Side-chain swaps in a minibinder against a Tremellales exonuclease domain-containing protein

The site on this exonuclease domain-containing protein from Tremellales poses a mixed chemical problem. Aromatic and aliphatic side chains lie among charged groups, and much of the surface is loop, with backbone available for hydrogen bonding. A binder has to cover the nonpolar parts without stranding polar groups away from water. Every structure here is a prediction, and every outcome is inferred from those structures, with nothing measured.

Target sequence: MTSKYTLPDLNDYLAIDCEFVGCRSGQALAKVGIVNHEGSIILDTYVFVHPENIVDYRTSTSGIKPGDLDGAPTYEQVTSHIKSLLKDKILLGHTIFNDLSGIGHKHPYESFRDTALYCPLRRRMGIMREGEFPSLKKLAKAVLGRDIQVQDGRGHDPIEDARATMAIFLSVREEYEIALLEHRDCISGIPP

Starting binder, 87 residues: MVREIIRKVIKALRDILRDLDLTPRNRRMVERLLRFVEEVDREIDDDDDGDEEILNRIAYLVQVIYFYSDDPELERELKKIIRMLRQ

Predicted starting complex, target first:
């Protein structure tokens, strides 16, 4: 039955999640996690942001405190590495365009998968309006029975979040990919 | 404050549709966004309580168009709109 379609190879998927600090111009990329379909860490790094440019560490969400970014690779080093890792990959995320904006990476739209935008997951969570998104925490609980982001005041772990995003996506992967191959409107967002 | 930002975004989107030479696909995307923001404007008249969250929702949709667009002029205007929403 599913043999009618050839789905992407599992090794073609990477899940990404980022954390940011606040700066005068908005926000700056400060932490990146990338995992493969097995949940193995592909990248887990801080990103250097000069302390004089930081106006709000956002520690309750980011987990980042003064001094944590000292000695980290530069933005240019990290984003160049990320662009190389992402070449020819299908990127998974939860509201992934926020992460891609922080990286400054334009990736082919056809090579995105977003658990926050996928309509069957949104309906499961009772999210019916354009521009509303289920939280990753609630979605992980509903779909996987998994509690994430449970540490009070310690911020989010990009690896934990990326692993949850991957597992959620894999639970709906076949239906999601078939919907795309059939050109069904299964993504909340502005295209088509 | 949110209403002011929303109305500025509406004006900017209308200006994009009037002033830029958009492909049919890009025009449809911007028109869909404009309709959504106009609906938001109609719904906010009584209550400021959800105001910052709706701006984030709109900013996300603008980012989707930005990443799907291959038109540098449109992308420049969309960045201006993102700045309005993140103020």
């Amino acid at each position: 039955m599913t043999s009618k379609y050839t789905l992407p190879d599992l090794n073609d998927y990477l899940a990404i999640d980022c954390e940011f600090v606040g700066c005068r111009s908005g926000q700056a990329l400060a932490k990146v996690g990338i995992v493969n379909h097995e949940g193995s860490i592909i990248l887990d790094t801080y990103v250097f942001v000069h302390p004089e440019n930081i106006v709000d560490y956002r520690t309750s969400t980011s987990g980042i405190k003064p001094g944590d970014l000292d000695g980290a690779p530069t933005y240019e080093q990290v984003t160049s590495h990320i662009k190389s890792l992402l070449k020819d990959k299908i990127l998974l995320g939860h509201t992934i365009f926020n992460d891609l904006s922080g990286i400054g990476h334009k990736h082919p739209y056809e090579s995105f998968r977003d658990t926050a935008l996928y309509c069957p997951l949104r309906r499961r969570m009772g999210i019916m309006r354009e521009g509303e998104f289920p939280s990753l925490k609630k979605l992980a609980k509903a779909v996987l029975g998994r509690d994430i982001q449970v540490q009070d005041g310690r911020g989010h772990d990009p690896i934990e979040d990326a692993r949850a995003t991957m597992a959620i996506f894999l639970s709906v992967r076949e239906e999601y990919e078939i919907a795309l191959l059939e050109h069904r409107d299964c993504i909340s967002g502005i295209p088509p | 404050m949110v209403r002011e930002i929303i109305r500025k975004v509406i004006k900017a989107l209308r200006d994009i549709l009037r002033d830029l030479d958009l492909t049919p696909r890009n025009r449809r995307m911007v028109e869909r966004l404009l309709r959504f923001v106009e609906e938001v404007d109609r719904e906010i008249d009584d209550d400021d309580d959800g105001d910052e969250e709706i701006l984030n929702r709109i900013a996300y949709l603008v980012q989707v168009i930005y990443f799907y667009s291959d038109d540098p002029e449109l992308e420049r205007e969309l960045k201006k709109i993102i700045r309005m929403l993140r103020q």

The binder has four helices. Helix 3 supplies most of the starting interface, running from the target's Gly131 and Glu132 past Phe97 to Lys106 and Tyr109, with helices 2 and 4 alongside. Each trial makes one swap in the baseline, the best design up to that point, and is compared with it. Swapped residues always belong to the binder.

Trial 1. Tyr66 to His, in helix 3, ranks about the same as the baseline. The tyrosine only grazes target Lys106, and the histidine makes no lasting contact, so little is given up at this position. Binder Tyr60 also loses its contacts with target Thr95, Asn98 and Asp114, at no evident cost. Tyr66 stays.

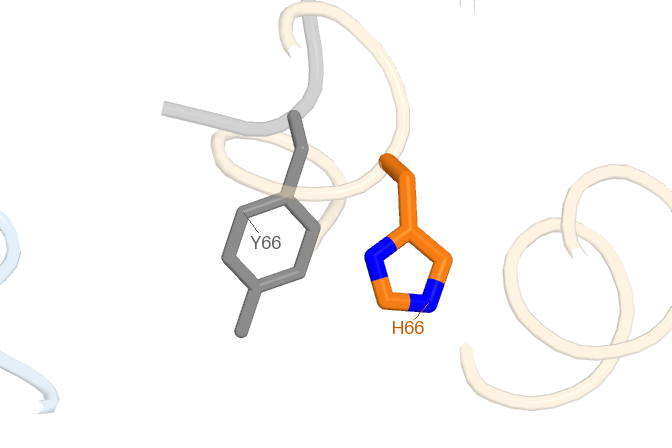
Tyr66 to His, with no target residue near enough to draw; close-ups show the old side chain in gray, the new one in orange and any target residues in blue. In every panel, a dashed line is a polar contact in that particular model; the text counts only contacts that most of the models share.

Trial 2. Arg57 to Ile, also in helix 3, leaves the ranking essentially unchanged. The arginine lies against target Gly131 and Glu132 and forms a salt bridge with the latter, whereas the short, nonpolar isoleucine just brushes Gly131. The salt bridge appears dispensable, perhaps because water competes well for charges on a surface loop. The swap is not kept.

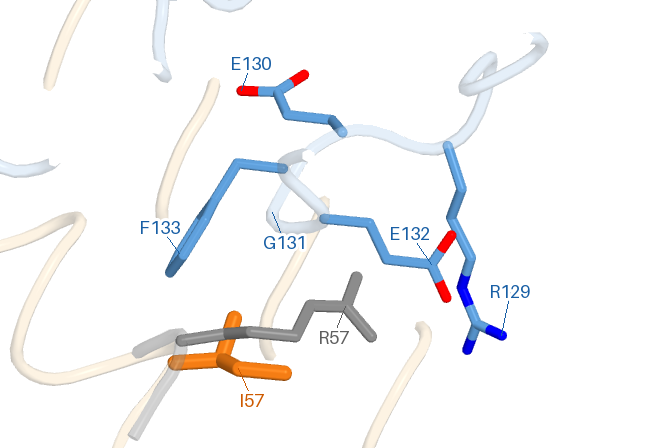
Arg57 to Ile, beside target residues Arg129 to Phe133.

Trial 3. With Arg57 to Gln, the design ranks level with the baseline. The polar but neutral glutamine rests on target Gly131 and gives up Glu132, while binder Phe36 gains a contact with target Arg129. A second uncharged replacement thus suggests that position 57 needs no positive charge. Arg57 remains.

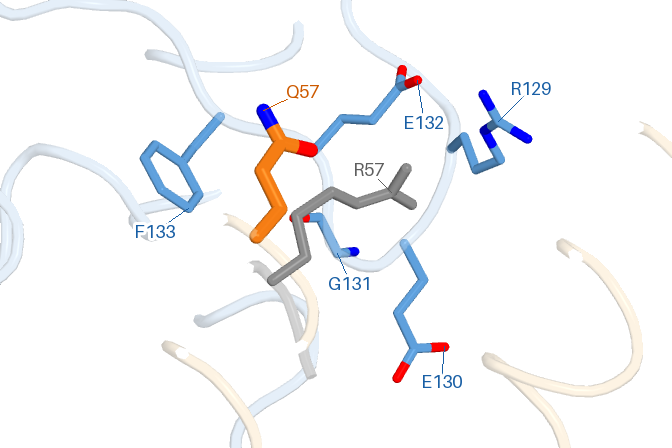
Arg57 to Gln, with the target loop from Arg129 to Phe133.

Trial 4. Arg86 to Gln, at the end of helix 4, makes no real difference to the ranking. The arginine has only a glancing contact with target Asn98, and the glutamine has none that persists. The position seems too peripheral for its charge to matter, and the baseline is unchanged.

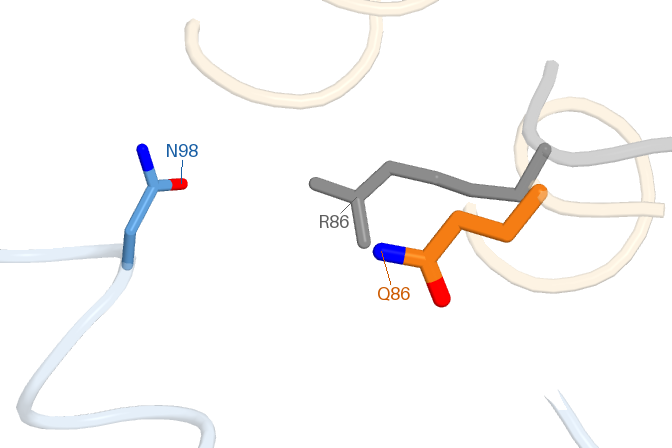
Arg86 to Gln, near target Asn98.

Trial 5. Tyr60 to Asn, in helix 3, ranks far better. The tyrosine contacts target Thr95, Phe97, Asn98 and Phe133 and hydrogen-bonds to Asp114. The much smaller asparagine keeps only the two phenylalanines, but other binder residues move in: Gln63 meets target Phe97, Arg25 meets Tyr109 and Arg28 meets Pro191. Binder Arg32 loses its contact with target Ile190, and binder Glu43 its salt bridge to Arg129.

A plausible reading is that the bulky ring props the binder away from the surface, and that a compact amide lets helices 2 and 3 settle more closely. A residue with many contacts can still be a poor fit. Asn60 is carried forward in the new baseline.

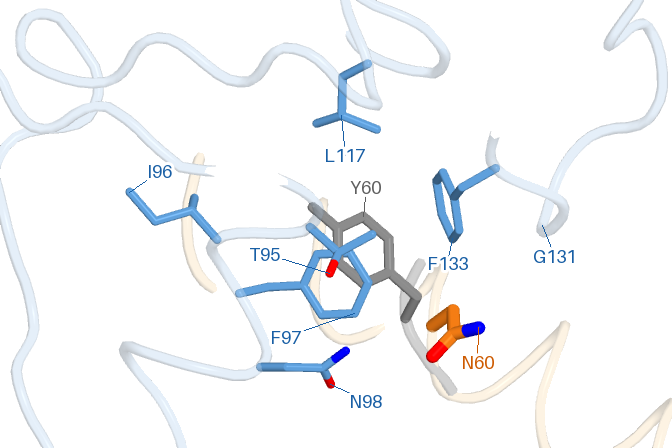
Tyr60 to Asn, among target residues including Thr95, Phe97, Asn98 and Phe133.

Trial 6. Ser69 to Ala, in the loop after helix 3, ranks on a par with the new baseline. The backbone of the serine hydrogen-bonds to target Lys106, while the alanine holds no regular contact. Binder Phe67 loses target Lys106 and Phe112, and binder Asn60 trades Phe97 for a hydrogen bond to the Gly131 backbone. The serine hydroxyl does not appear essential, but with no gain Ser69 stays.

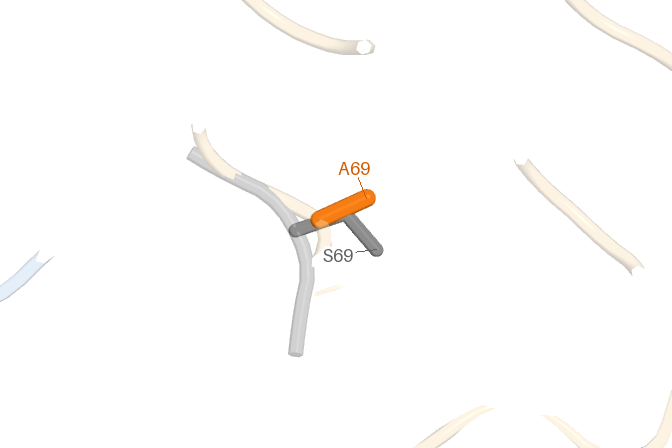
Ser69 to Ala, with no target residue within drawing range.

Trial 7. Tyr68 to Arg, at the end of helix 3, ranks far worse. In the baseline, the tyrosine sits in a hydrophobic cluster formed by target Tyr109, Phe112, Leu117, Ile187 and Ile190. The arginine still lies against Tyr109, hydrogen-bonds to it and to the Ile187 backbone, and forms a salt bridge with Asp185, but it leaves the rest of the cluster. Binder Arg28 and Met29 also lose target Pro191. The new polar bonds probably cannot repay the lost nonpolar burial, and the swap is dropped.

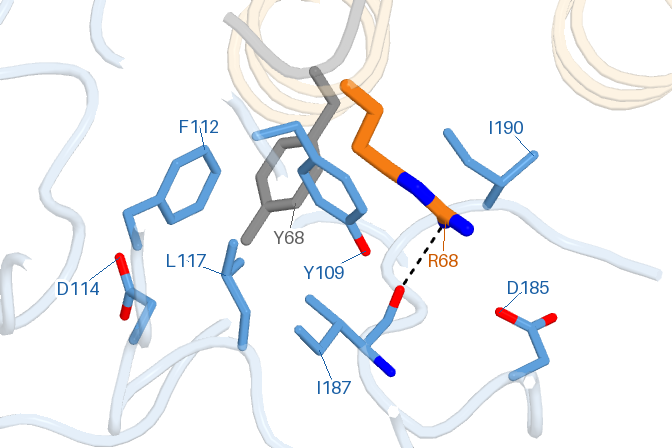
Tyr68 to Arg, with target residues including Tyr109, Phe112, Leu117, Asp185, Ile187 and Ile190.

Trial 8. Val64 to Ile, in the middle of helix 3, does not noticeably move the ranking. The valine touches target Phe97, Leu117 and Ile190, and the isoleucine keeps these and extends to Phe133. Both are branched and nonpolar, which suits such neighbours. There seems to be room for the extra carbon but no reward for it, so Val64 is retained.

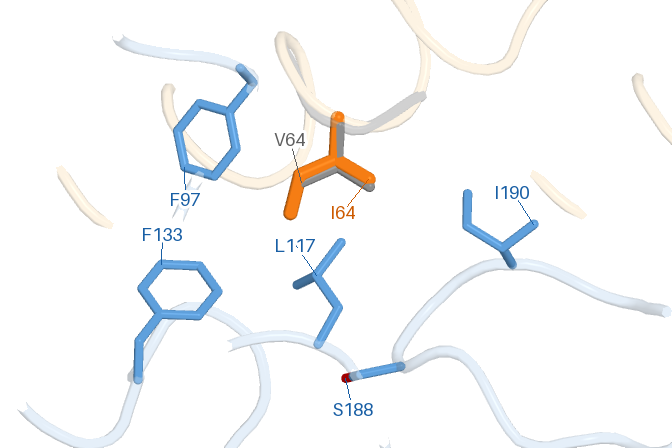
Val64 to Ile, amid target Phe97, Leu117, Phe133, Ser188 and Ile190.

Trial 9. The design with Ser69 to Trp ranks worse. The tryptophan preserves the backbone hydrogen bond to target Lys106 and adds a contact with Tyr109. Binder Arg25 gains hydrogen bonds to target Tyr109 and the Pro191 backbone, while binder Arg28 loses Pro191 and binder Phe67 loses Lys106 and Phe112. The same Phe67 losses carry no penalty with alanine, so the contacts do not fully explain the result. The large ring may simply fit this loop poorly. Ser69 stays.

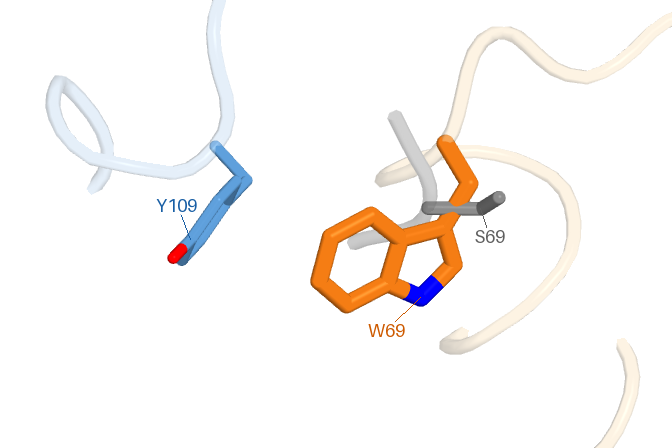
Ser69 to Trp, next to target Tyr109.

Trial 10. Tyr68 to Ile ranks far worse than the baseline. The isoleucine keeps target Tyr109 and Phe112 but no longer reaches Leu117, Ile187 or Ile190. Binder Arg28 and Met29 again lose target Pro191, although binder Arg32 picks up Ile190 and Pro192. Hydrophobic character alone is apparently not enough. Both replacements for Tyr68 give up Leu117 and Ile190, suggesting that the length and flat face of the ring are needed to span the cluster. The tyrosine is kept.

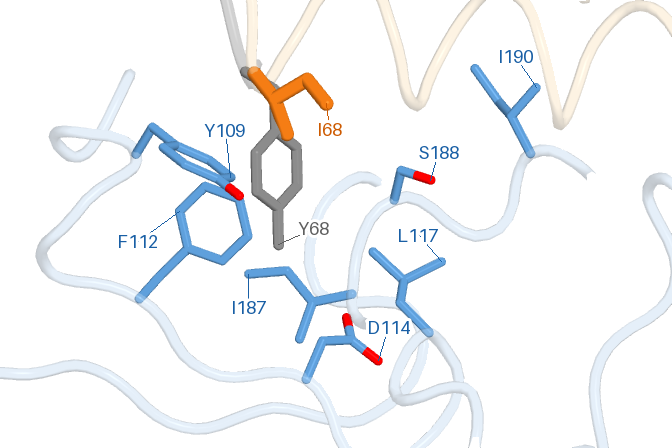
Tyr68 to Ile, with target residues including Tyr109, Phe112, Leu117, Ile187 and Ile190.

Trial 11. Arg57 to Lys ranks no differently. In the current baseline, the arginine lies along target Gly131 and Glu132 and hydrogen-bonds to the Glu130 backbone, but comes near the like charge of Arg129. The lysine keeps Gly131 and Glu132, sheds both the hydrogen bond and the close approach to Arg129, and forms a salt bridge with Glu132. Together with the isoleucine and glutamine results on the starting design, this points to a tolerant position. Arg57 remains.

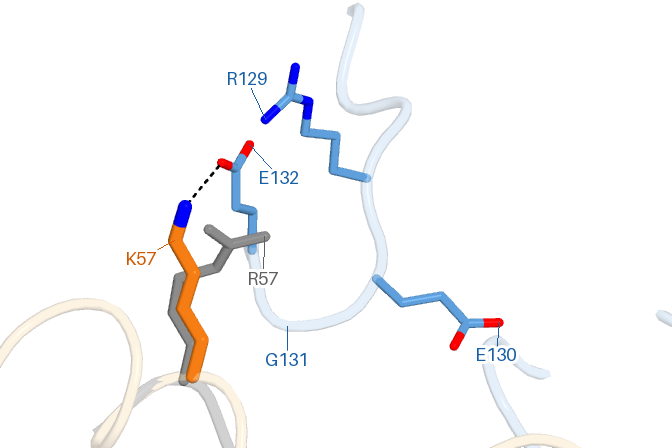
Arg57 to Lys, facing target Arg129, Glu130, Gly131 and Glu132.

Trial 12. For Glu75 to Lys, in helix 4, the ranking is about even. Reversing the charge removes the salt bridge with target Lys106, and the new lysine finds no stable partner. Among other shifts, binder Glu53 pairs with target Arg129 and binder Phe67 loses Lys106. Either the original bridge contributes little or changes elsewhere offset its loss. The swap is not adopted.

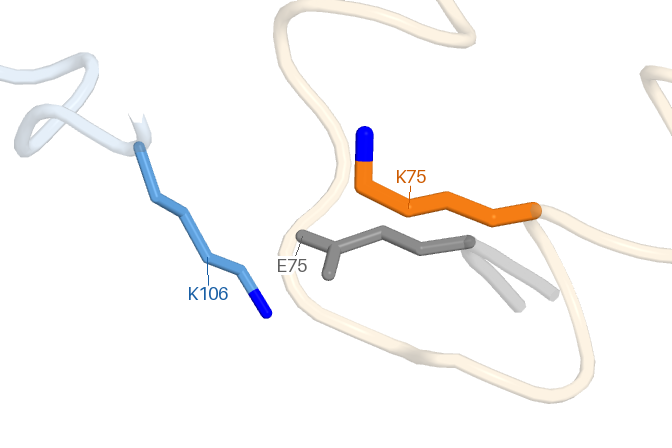
Glu75 to Lys, near target Lys106.

Trial 13. Arg28 to Ser, in helix 2, ranks much like the baseline. Both side chains touch target Pro191, which offers a nonpolar ring and no charge to pair with. That contact seems to need neither the length nor the charge of arginine. The baseline keeps Arg28.

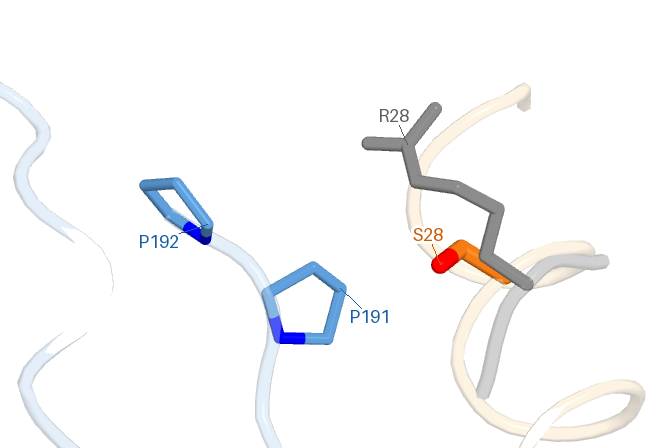
Arg28 to Ser, beside target Pro191 and Pro192.

Trial 14. Leu61 to Met, in helix 3, ranks better. Both residues lie against target Glu130 and Gly131, and the one new contact is elsewhere, a hydrogen bond from binder Arg32 to the backbone of target Ile190. Unbranched and flexible, methionine may follow the loop more closely and let helix 2 adjust, though the contacts alone do not establish this. Met61 joins Asn60 in the baseline.

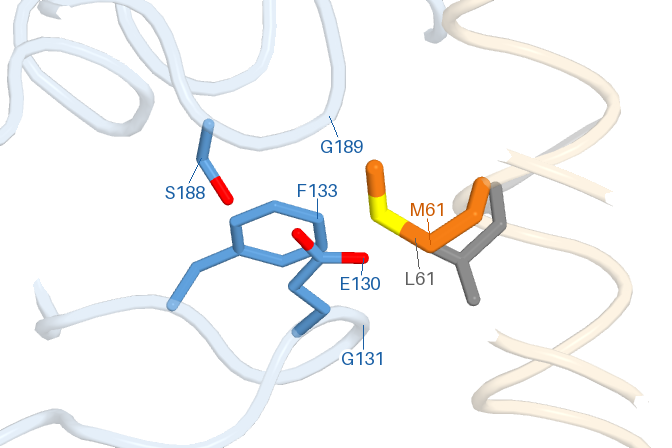
Leu61 to Met, with target Glu130, Gly131, Phe133, Ser188 and Gly189.

Trial 15. Lys79 to Gln, in helix 4, leaves the ranking where it is. Neither residue engages the target consistently. The hydrogen bond from binder Arg32 to target Ile190 disappears without penalty, which cautions against crediting that bond for the benefit of Met61. Lys79 stays.

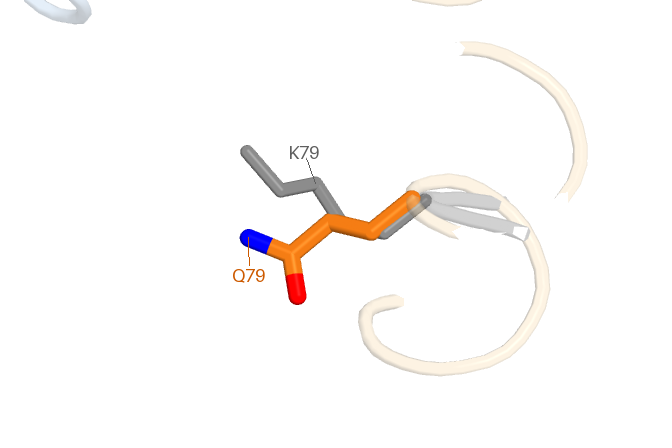
Lys79 to Gln, with no target residue close enough to show.

Trial 16. Ile6 to Val, in helix 1, ranks about the same. Neither side chain has a lasting contact with the target, and removing one carbon from a nonpolar residue away from the interface seems to be tolerated. The swap is not carried forward.

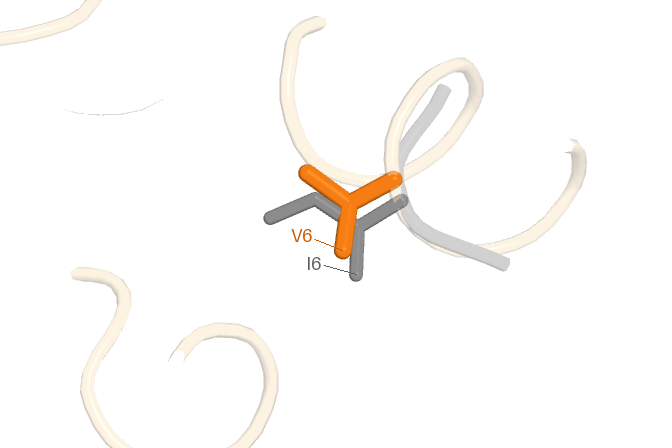
Ile6 to Val, with no target residue nearby to draw.

The best design overall combines Tyr60 to Asn with Leu61 to Met. It ranks far better than the starting design, and its interface is predicted with confidence.

Final sequence: MVREIIRKVIKALRDILRDLDLTPRNRRMVERLLRFVEEVDREIDDDDDGDEEILNRIANMVQVIYFYSDDPELERELKKIIRMLRQ

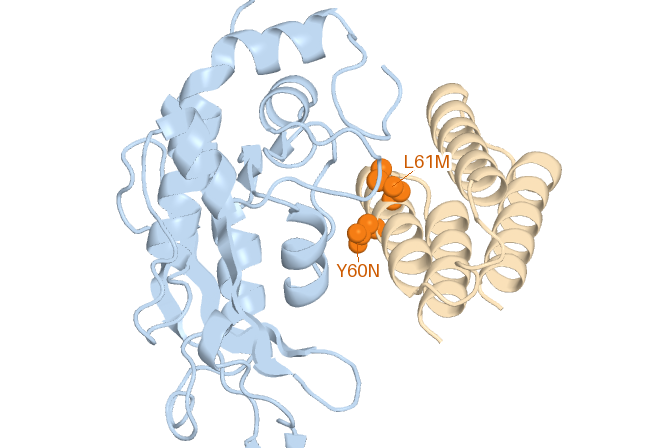
The whole final complex, with the target in pale blue, the binder in pale orange and the side chains that differ from the start as orange spheres.

For this target, the predictions favor a binder whose helix 3 covers the hydrophobic surface with side chains of well-matched size. Position 68 calls for a broad ring such as tyrosine against target Tyr109, Phe112 and Ile190. Position 60 does much better with compact asparagine than with tyrosine beside target Phe97 and Phe133. Position 61 prefers methionine to leucine along target Glu130 and Gly131, and position 64 accepts either valine or isoleucine.

Binder Phe67 covers target Phe97, Leu100 and Phe112, and binder Arg32 forms salt bridges with target Glu130 and Asp185, though neither is tested by a swap. The charges at binder positions 28, 57, 75, 79 and 86 can each be changed with little predicted effect. The predictions argue against a bulky ring at 60, arginine or a shorter aliphatic residue at 68, and tryptophan at 69, where small serine or alanine serves.